Mutating a nanobody against the YmaF-like protein of Fonticella tunisiensis

Our target is the YmaF-like protein: MICGHTHYYEGITSCEHGHVHGFAGFTSYAPDTPGHVHYIRGVTTYNNGHVHEYCFYTCPAVPLPGGGHTHLIKGKTAYAAGHIHRMKVYSSDEIM

Our starting binder is a nanobody: QVQLVESGGGLVQAGGSLRLSCAASGSSVKFKIMGWYRQAPGKQREVVATSSITGTTIYADSVKGRFTISRDNDKNTVDLQMNNLKPEDTADYYCRALRLISRNRFLTYWGQGTQVTVSS

The two are predicted to dock like this:
């Protein structure tokens, strides 16, 4: 049984070494408790001959006007092809 | 103006099947997430199944193995095939779609709902 909720996220990484990567996915599930976080894990799009893996926790939940909440997703990809990219997006409201 | 229109609900015997359909009208908007929710009388709305534009799906535990979500990105439709229906599946079923309108901002659209009643 899966308890809790998830969020959709997507975005474009920072531009490093003349290119960017796309990313998209769903967070881990987590209970809707005050200050909760989710885990994200995935692989960027293939661009400029490579991909980057990523794996980190979101920032804590932020209430939205009108109900529900979002999370800031801020972190770095794994090192690949001599560099990393930064990721910074807000998720959708909860998908449960 | 985007409108989500559900169809396919009705009365069915336990063990039977129904197929729900949801079409987005009024625009060529690309939805990132489309899905189905349900609400039984006196209960909170709950997720049934969700599908991303790239084909990733999420199902509630109570419907896994019985329900199948599918979407057609070109037609902006999402369907829910419901098999082996149980009286507990009785609810209003709502289509939901999420649109990305700017960097890091999502809009949610809901349909008006279609009733599914499963008799024993």
């Amino acid at each position: 049984m899966i308890c809790g909720h998830t969020h959709y996220y997507e975005g474009i990484t920072s531009c490093e070494h003349g290119h960017v990567h796309g990313f998209a996915g769903f967070t881990s599930y987590a209970p809707d408790t005050p200050g909760h976080v989710h885990y994200i894990r995935g692989v960027t799009t293939y661009n400029n001959g490579h991909v980057h893996e990523y794996c980190f926790y979101t920032c804590p939940a932020v209430p939205l006007p009108g109900g529900g909440h979002t999370h800031l997703i801020k972190g770095k990809t794994a090192y690949a092809a001599g560099h990393i990219h930064r990721m910074k997006v807000y998720s959708s409201d909860e998908i449960m | 103006q985007v409108q989500l229109v559900e169809s396919g609900g009705g009365l069915v015997q336990a063990g039977g099947s129904l197929r729900l359909s949801c079409a987005a009208s009024g625009s060529s908007v690309k939805f990132k997430i489309m899905g189905w929710y349900r609400q039984a009388p006196g209960k909170q709305r709950e997720v049934v199944a969700t599908s991303s534009i790239t084909g990733t799906t999420i199902y509630a535990d109570s419907v896994k193995g019985r329900f199948t979500i599918s979407r057609d990105n070109d037609k902006n439709t999402v369907d829910l095939q419901m098999n082996n229906l149980k009286p507990e599946d009785t609810a209003d079923y709502y289509c939901r779609a999420l649109r990305l309108i700017s960097r890091n901002r999502f809009l949610t659209y809901w349909g008006q709902g279609t009733q599914v009643t499963v008799s024993s």

The site comprises target strands carrying Tyr8, Glu10, Ala24, Phe26, Val89 and Tyr90, and a tail running from Ser91 to Met96. Residues are numbered sequentially along each chain, without an antibody scheme. Every structure here is predicted, and every binding verdict is computed from the modelled interface, not measured. Each mutant is made from, and compared with, the best design so far: the parent sequence.

1. We begin with Ile33Ser in CDR1 and Ile58Val in CDR2. Both isoleucines lie against target Phe26, and Ile33 also meets target Tyr8. With these on the binder, predicted binding is down, and the parent sequence stays. The mutant cannot be placed reliably; perhaps the smaller side chains leave those rings poorly covered.

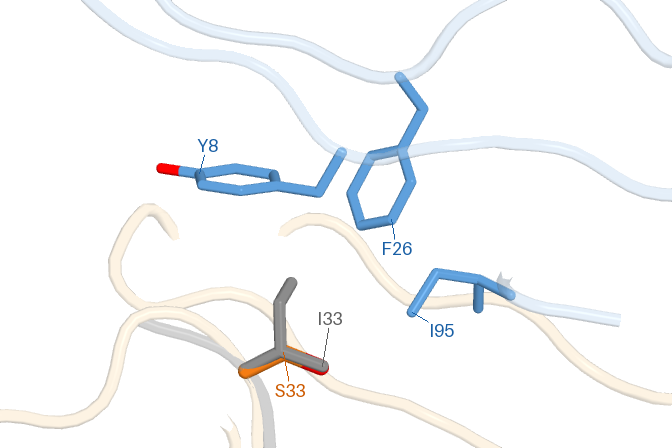
Ile33Ser, overlaid on the parent pose near target Tyr8 and Phe26, with the old side chain gray, the new one orange and target residues blue. In every panel, a dashed line is a polar contact in that particular model; the discussion ignores those that don't recur across predictions.

2. Binder Thr56 touches target Phe26, while Asn104, in CDR3, touches target Val89 and Tyr90. If Thr56Gly and Asn104Tyr are introduced, the predicted verdict is impairment. The pose is uncertain, so contacts cannot tell us whether the missing side chain or the added bulk matters.

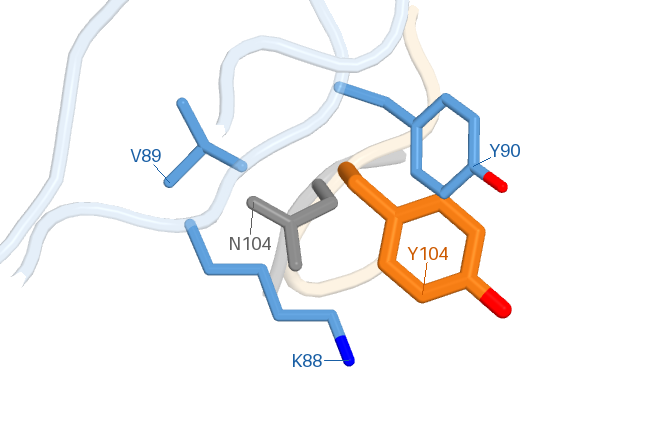
Asn104Tyr beside target Lys88, Val89 and Tyr90.

3. Now take Lys32Tyr and Asn104Leu. Lys32, in CDR1, leans on target Tyr8 and forms a salt bridge with Glu10; Asn104 meets target Val89 and Tyr90. Following these mutations, the target is predicted to be bound far worse. No dependable pose emerges, but losing the charge opposite Glu10 is a plausible cost.

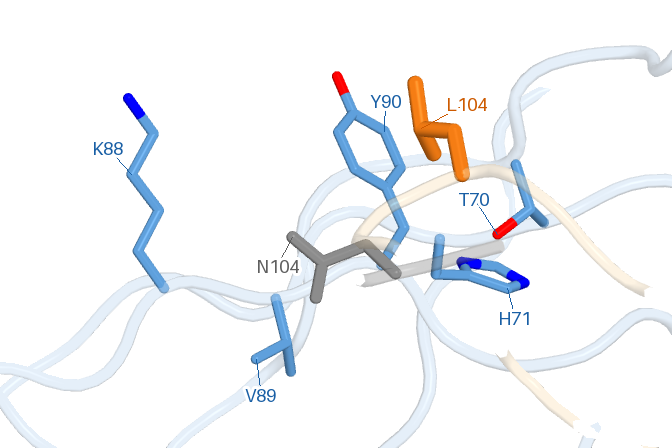
Asn104Leu, overlaid on the parent pose near target Val89 and Tyr90.

4. Lys32Arg changes that same partner of target Glu10, and Thr54Tyr changes a CDR2 residue with no lasting contact. Predicted binding is sharply up, and this mutant becomes the parent sequence. Arg32 keeps the salt bridge and the Tyr8 contact, while Tyr54 reaches target Ala24. Binder Ser52 gains target Tyr8, Val47 replaces Thr50 against target Ile95, and binder Arg96 loses its hydrogen bond to the backbone of target Glu94. Covering more surface while keeping the charge probably helps, though we cannot separate the two mutations.

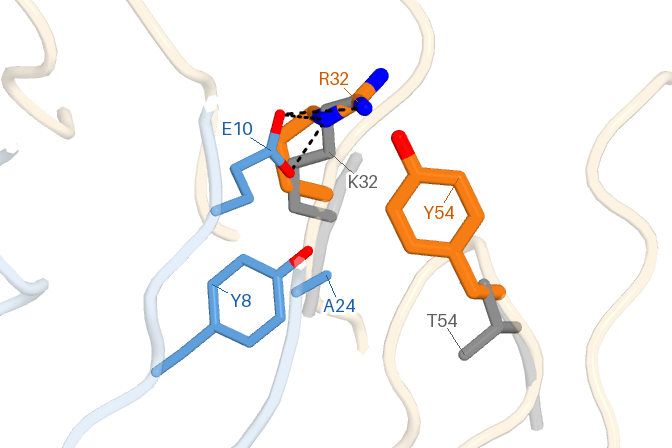
Lys32Arg and Thr54Tyr with target Tyr8, Glu10 and Ala24.

5. Binder Arg32 engages target Tyr8 and Glu10, and Phe106, in CDR3, sits against target Tyr8, Ser91 and Ser92. If we introduce Arg32Asn and Phe106Ser, the computed verdict is severe impairment. In a shifted pose, Asn32 retains Tyr8 and hydrogen-bonds to Glu10, while Ser106 hydrogen-bonds to target Asp93. These bonds seem poor substitutes for a salt bridge and an aromatic ring.

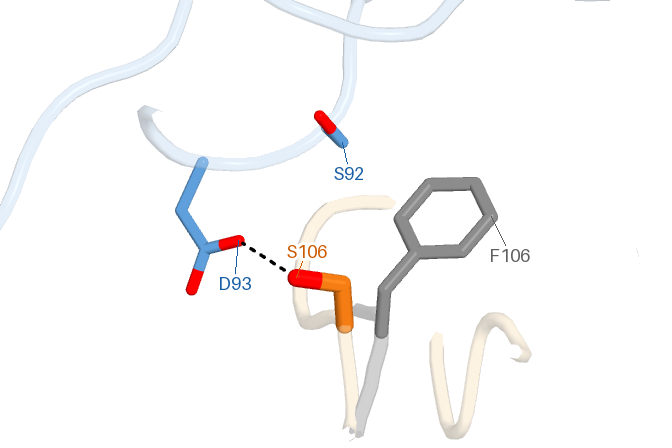
Phe106Ser near target Ser92 and Asp93, with the parent overlaid on the mutant's pose.

6. Thr56Val and Asn104Gly alter residues touching target Phe26 and Val89, respectively. Following these mutations, the target is expected to be bound worse than by the parent sequence. Val56 still meets Phe26, but Gly104 only grazes target Tyr90 and Ser91. The lost Val89 contact, or a looser CDR3, may be responsible.

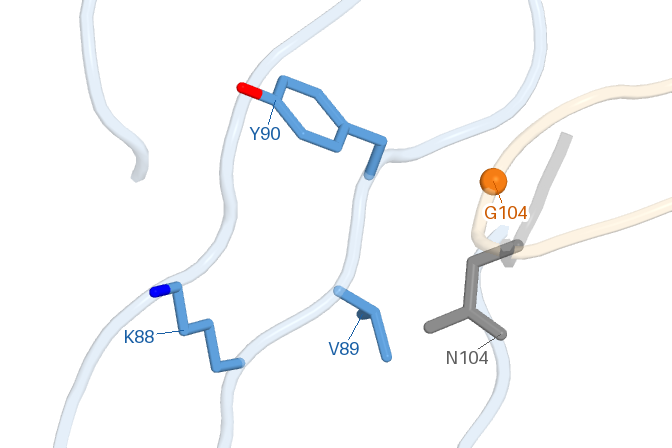
Asn104Gly beside target Lys88, Val89 and Tyr90.

7. Next come Ile33Phe and Phe106Thr. Ile33 spans target Tyr8 and Phe26, and Phe106 covers target Tyr8, Ser91 and Ser92. With this pair, modelled binding is down. The binder docks differently, with Phe33 on Phe26 and Thr106 hydrogen-bonded to target Asp93. Neither holds Tyr8, which may explain the decline.

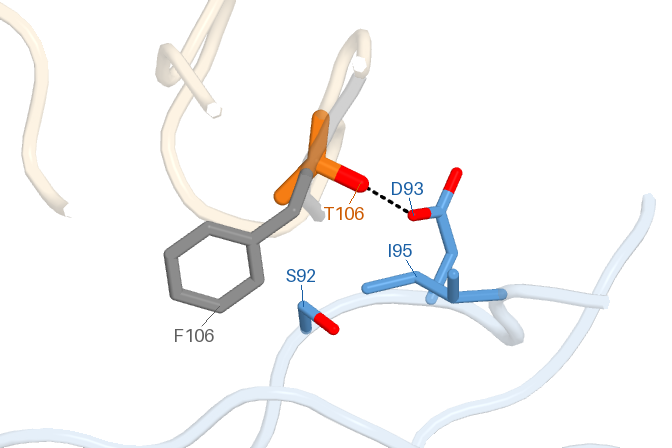
Phe106Thr near target Ser92, Asp93 and Ile95, with the parent overlaid on the mutant's pose.

8. Binder Thr56 rests on target Phe26, and Thr108, in CDR3, just brushes target Asp93. If Thr56Val and Thr108Ser are introduced, the prediction is severe impairment. The pose shifts: Val56 only skims target Ala24 and Thr45, Ser108 has no stable partner, and binder Ser52 loses Phe26. Val56 keeps Phe26 in mutant 6, so why such modest changes cost so much is unclear.

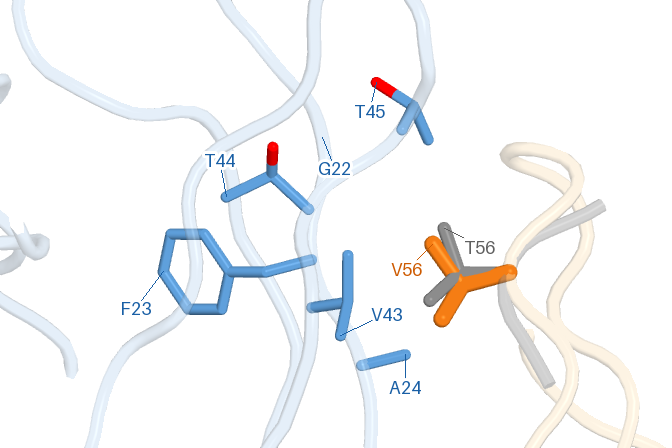
Thr56Val near target Ala24 and Thr45, with the parent overlaid on the mutant's pose.

9. Tyr54Asp replaces the ring on target Ala24, and Phe106Gly the ring on target Tyr8, Ser91 and Ser92. Following both, the target is predicted to be bound far worse. We have no trustworthy pose, but removing two aromatic side chains likely sacrifices much of the packing.

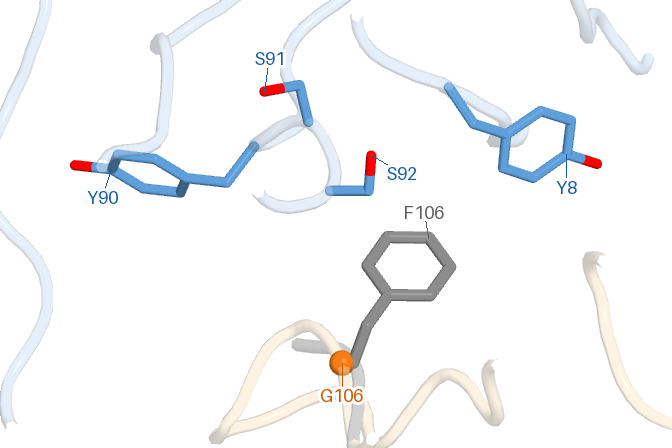
Phe106Gly, overlaid on the parent pose near target Tyr8, Ser91 and Ser92.

10. Here Thr56Ile, at target Phe26, accompanies Phe106Gly, at target Tyr8, Ser91 and Ser92. Computed binding is far down against the parent sequence. In a different pose, Ile56 meets target Phe23 and Thr45, and the Gly106 backbone hydrogen-bonds to target Asp93. This suggests that the Phe106 ring helps position the binder, although it is not changed alone.

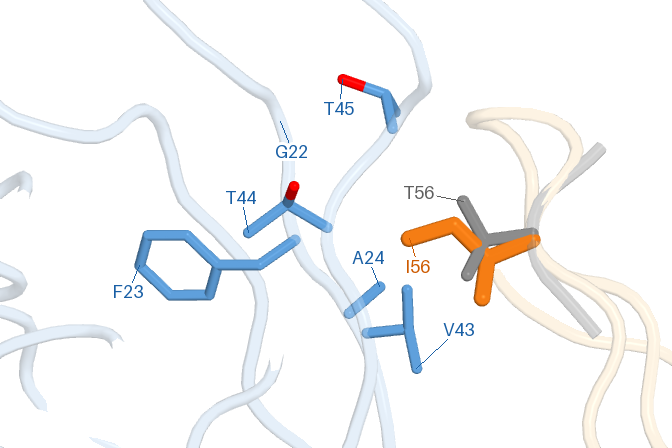
Thr56Ile near target Phe23 and Thr45, with the parent overlaid on the mutant's pose.

11. Binder Arg32 contacts target Tyr8 and Glu10, and Ser52, in CDR2, lies against target Tyr8 and Phe26. If Arg32Met and Ser52Tyr go in, the predicted verdict is a large impairment. The placement is unresolved. Methionine cannot form a salt bridge, and tyrosine may crowd the target's two rings.

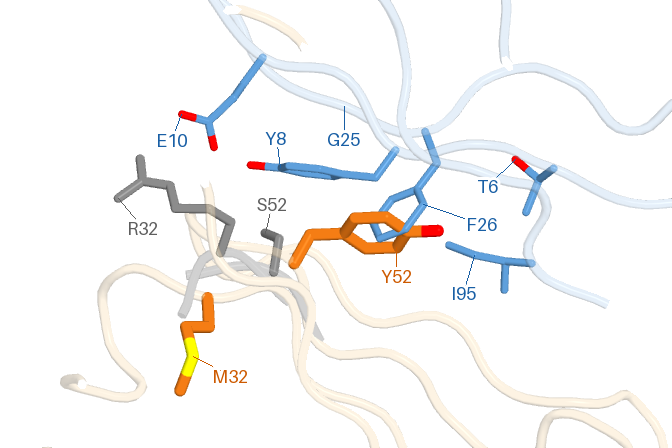
Ser52Tyr and Arg32Met, overlaid on the parent pose near target Tyr8, Glu10 and Phe26.

12. Asn104Asp and Phe106Val change the CDR3 contacts with target Val89 and with Tyr8, Ser91 and Ser92. Afterwards, the target is expected to be bound much more weakly. The new contacts are uncertain; valine may be too short, and aspartate may be unwelcome near the target's acidic tail.

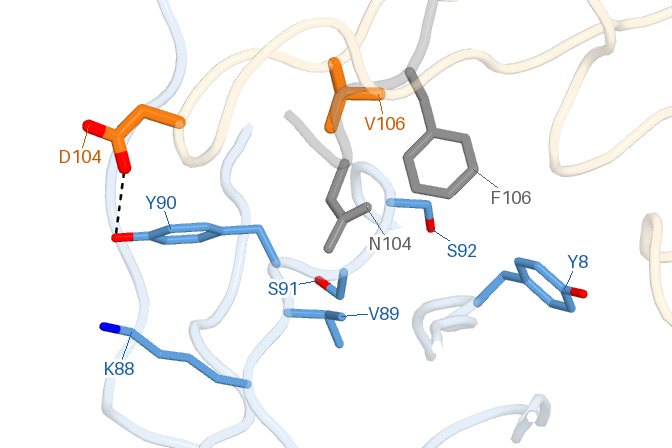
Phe106Val and Asn104Asp with target Tyr8, Val89, Ser91 and Ser92.

13. Consider Ile33Leu and Thr56Leu. Both old residues touch target Phe26, and Ile33 also touches target Tyr8. With these on the binder, predicted binding is far up, giving us a new parent sequence. Leu33 keeps both rings, and Leu56 spans target Ala24 and Phe26, although binder Arg32 lets go of Tyr8 and binder Ser52 of Phe26. Leucine branches farther from the backbone than either old residue and may fit this nonpolar patch better, but the credit belongs to the pair.

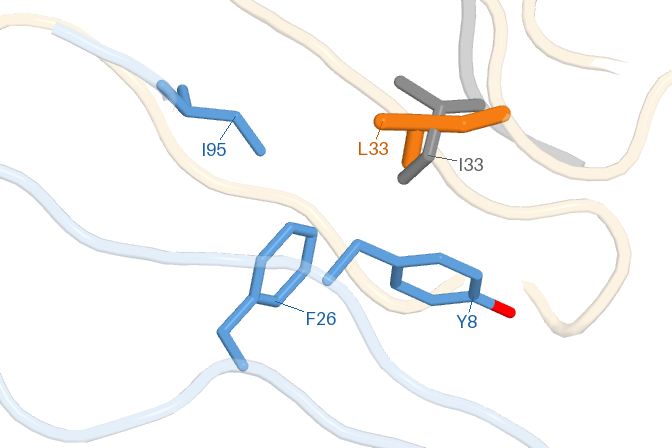
Ile33Leu with target Tyr8, Phe26 and Ile95.

14. Binder Leu33 covers target Tyr8 and Phe26, and Thr50, in CDR2, now touches Phe26 too. If Leu33Phe and Thr50Val are introduced, the computed verdict is impairment. Phe33 keeps both rings, and both new residues reach target Ile95. Hydrogen bonds to the target backbone appear elsewhere, but the binder's framework Val47 loses Ile95 and its backbone hydrogen bond with target Met96. The added bulk may displace the target's tail.

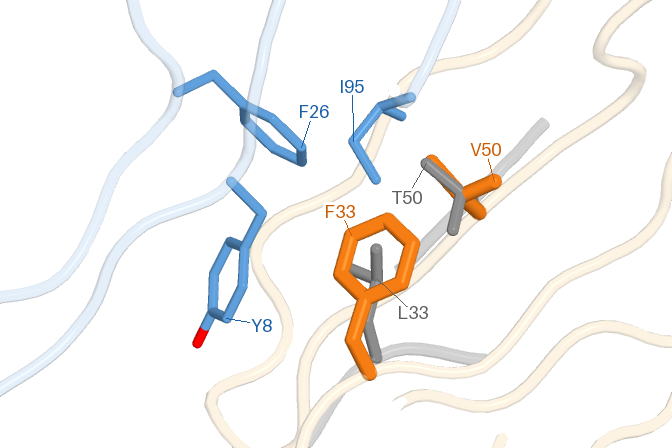
Leu33Phe and Thr50Val with target Tyr8, Phe26 and Ile95.

15. Ile58Leu changes a contact with target Phe26, and Arg105Leu a CDR3 residue without a regular partner. Following these mutations, the target is predicted to be bound about as well as by the parent sequence, which we keep. Leu58 stays on Phe26, Leu105 remains unengaged, and binder Asn104 picks up target Tyr90. Either isomer seems adequate at position 58.

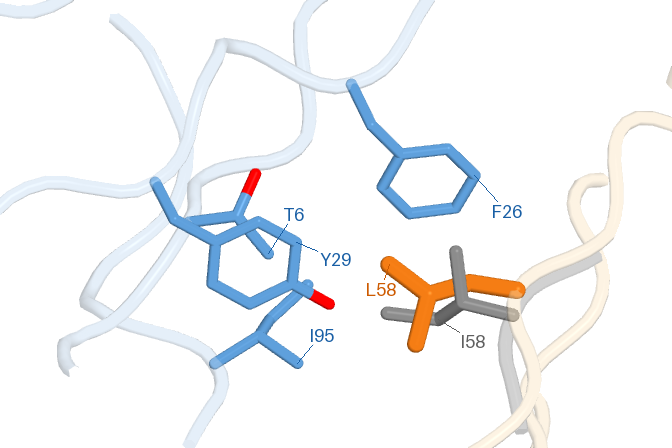
Ile58Leu with target Thr6, Phe26, Tyr29 and Ile95.

16. Ile58Leu, again at target Phe26, now comes with Arg99Leu, at another CDR3 position lacking a persistent contact. Modelled binding is essentially flat, and the parent sequence stands. Leu58 meets Phe26 and Leu99 finds no partner, suggesting that this arginine contributes little to the interface.

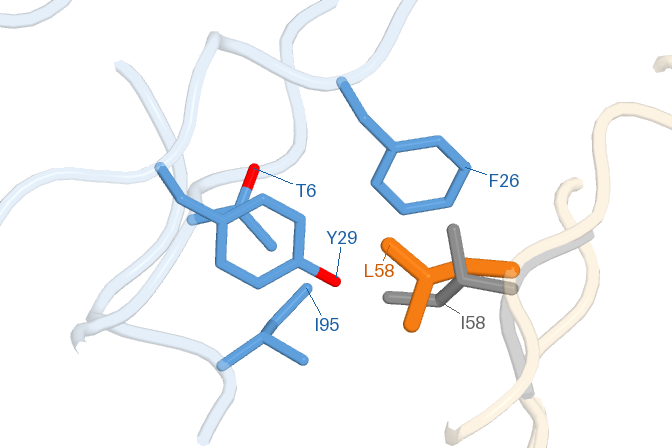
Ile58Leu in this mutant, beside target Phe26, Tyr29 and Ile95.

17. Binder Arg32 forms a salt bridge with target Glu10, and Arg96, in CDR3, with target Asp93. If we introduce Arg32Thr and Arg96Leu, the predicted verdict is severe impairment. The binder sits differently, with Thr32 scarcely reaching Glu10 and Leu96 against target Phe26. Losing both charge pairs is the likely cause, though their shares are unknown.

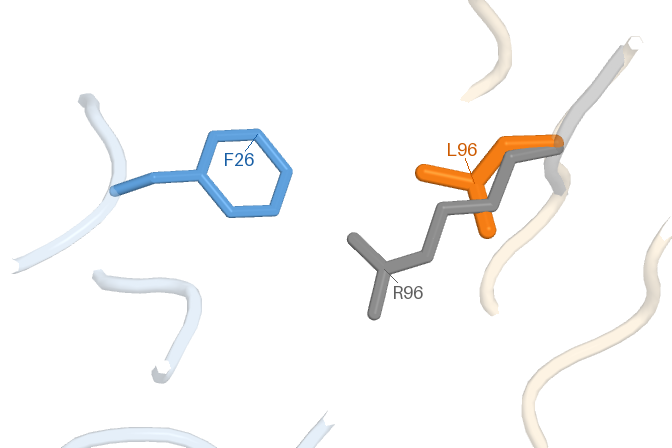
Arg96Leu near target Phe26, with the parent overlaid on the mutant's pose.

18. Ser52Tyr and Asn104Asp alter residues touching target Tyr8 and Val89, respectively. Following these mutations, the target is expected to be bound far worse. Without a reliable pose, crowding at position 52 and an unfavorable charge at 104 remain conjectures.

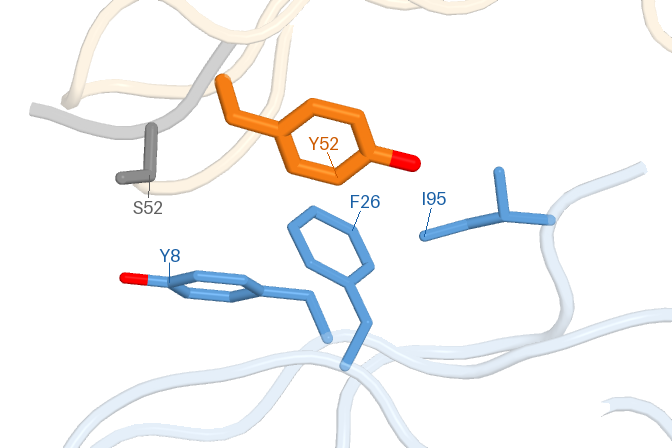
Ser52Tyr with target Tyr8, Phe26 and Ile95.

The best design is mutant 13, carrying Lys32Arg, Ile33Leu, Thr54Tyr and Thr56Leu. Its interface is modelled with confidence, and it is predicted to bind far better than the starting nanobody.

Here is its sequence: QVQLVESGGGLVQAGGSLRLSCAASGSSVKFRLMGWYRQAPGKQREVVATSSIYGLTIYADSVKGRFTISRDNDKNTVDLQMNNLKPEDTADYYCRALRLISRNRFLTYWGQGTQVTVSS

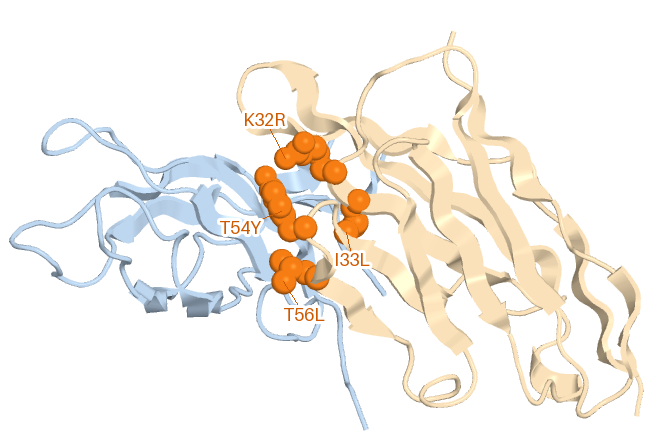
The final complex, with the target pale blue, the binder pale orange and the side chains that differ from the start as orange spheres.

So what does this target want? The predictions favor nonpolar cover for target Tyr8, Ala24 and Phe26, supplied by binder Leu33, Tyr54, Leu56 and Phe106, with isoleucine or leucine at 58. They favor positive charges at binder positions 32 and 96, opposite target Glu10 and Asp93. They also favor keeping the binder's small Ser52, its neutral Asn104 against target Val89, and its Val47 against the target's tail, while binder positions 99 and 105 tolerate leucine.

The predictions disfavor removing the salt bridges, shrinking Phe106, or placing aromatic rings at binder positions 33 and 52, and new hydrogen bonds do not appear to repay lost packing. Because every mutant changes two residues, each preference at a single position remains an inference.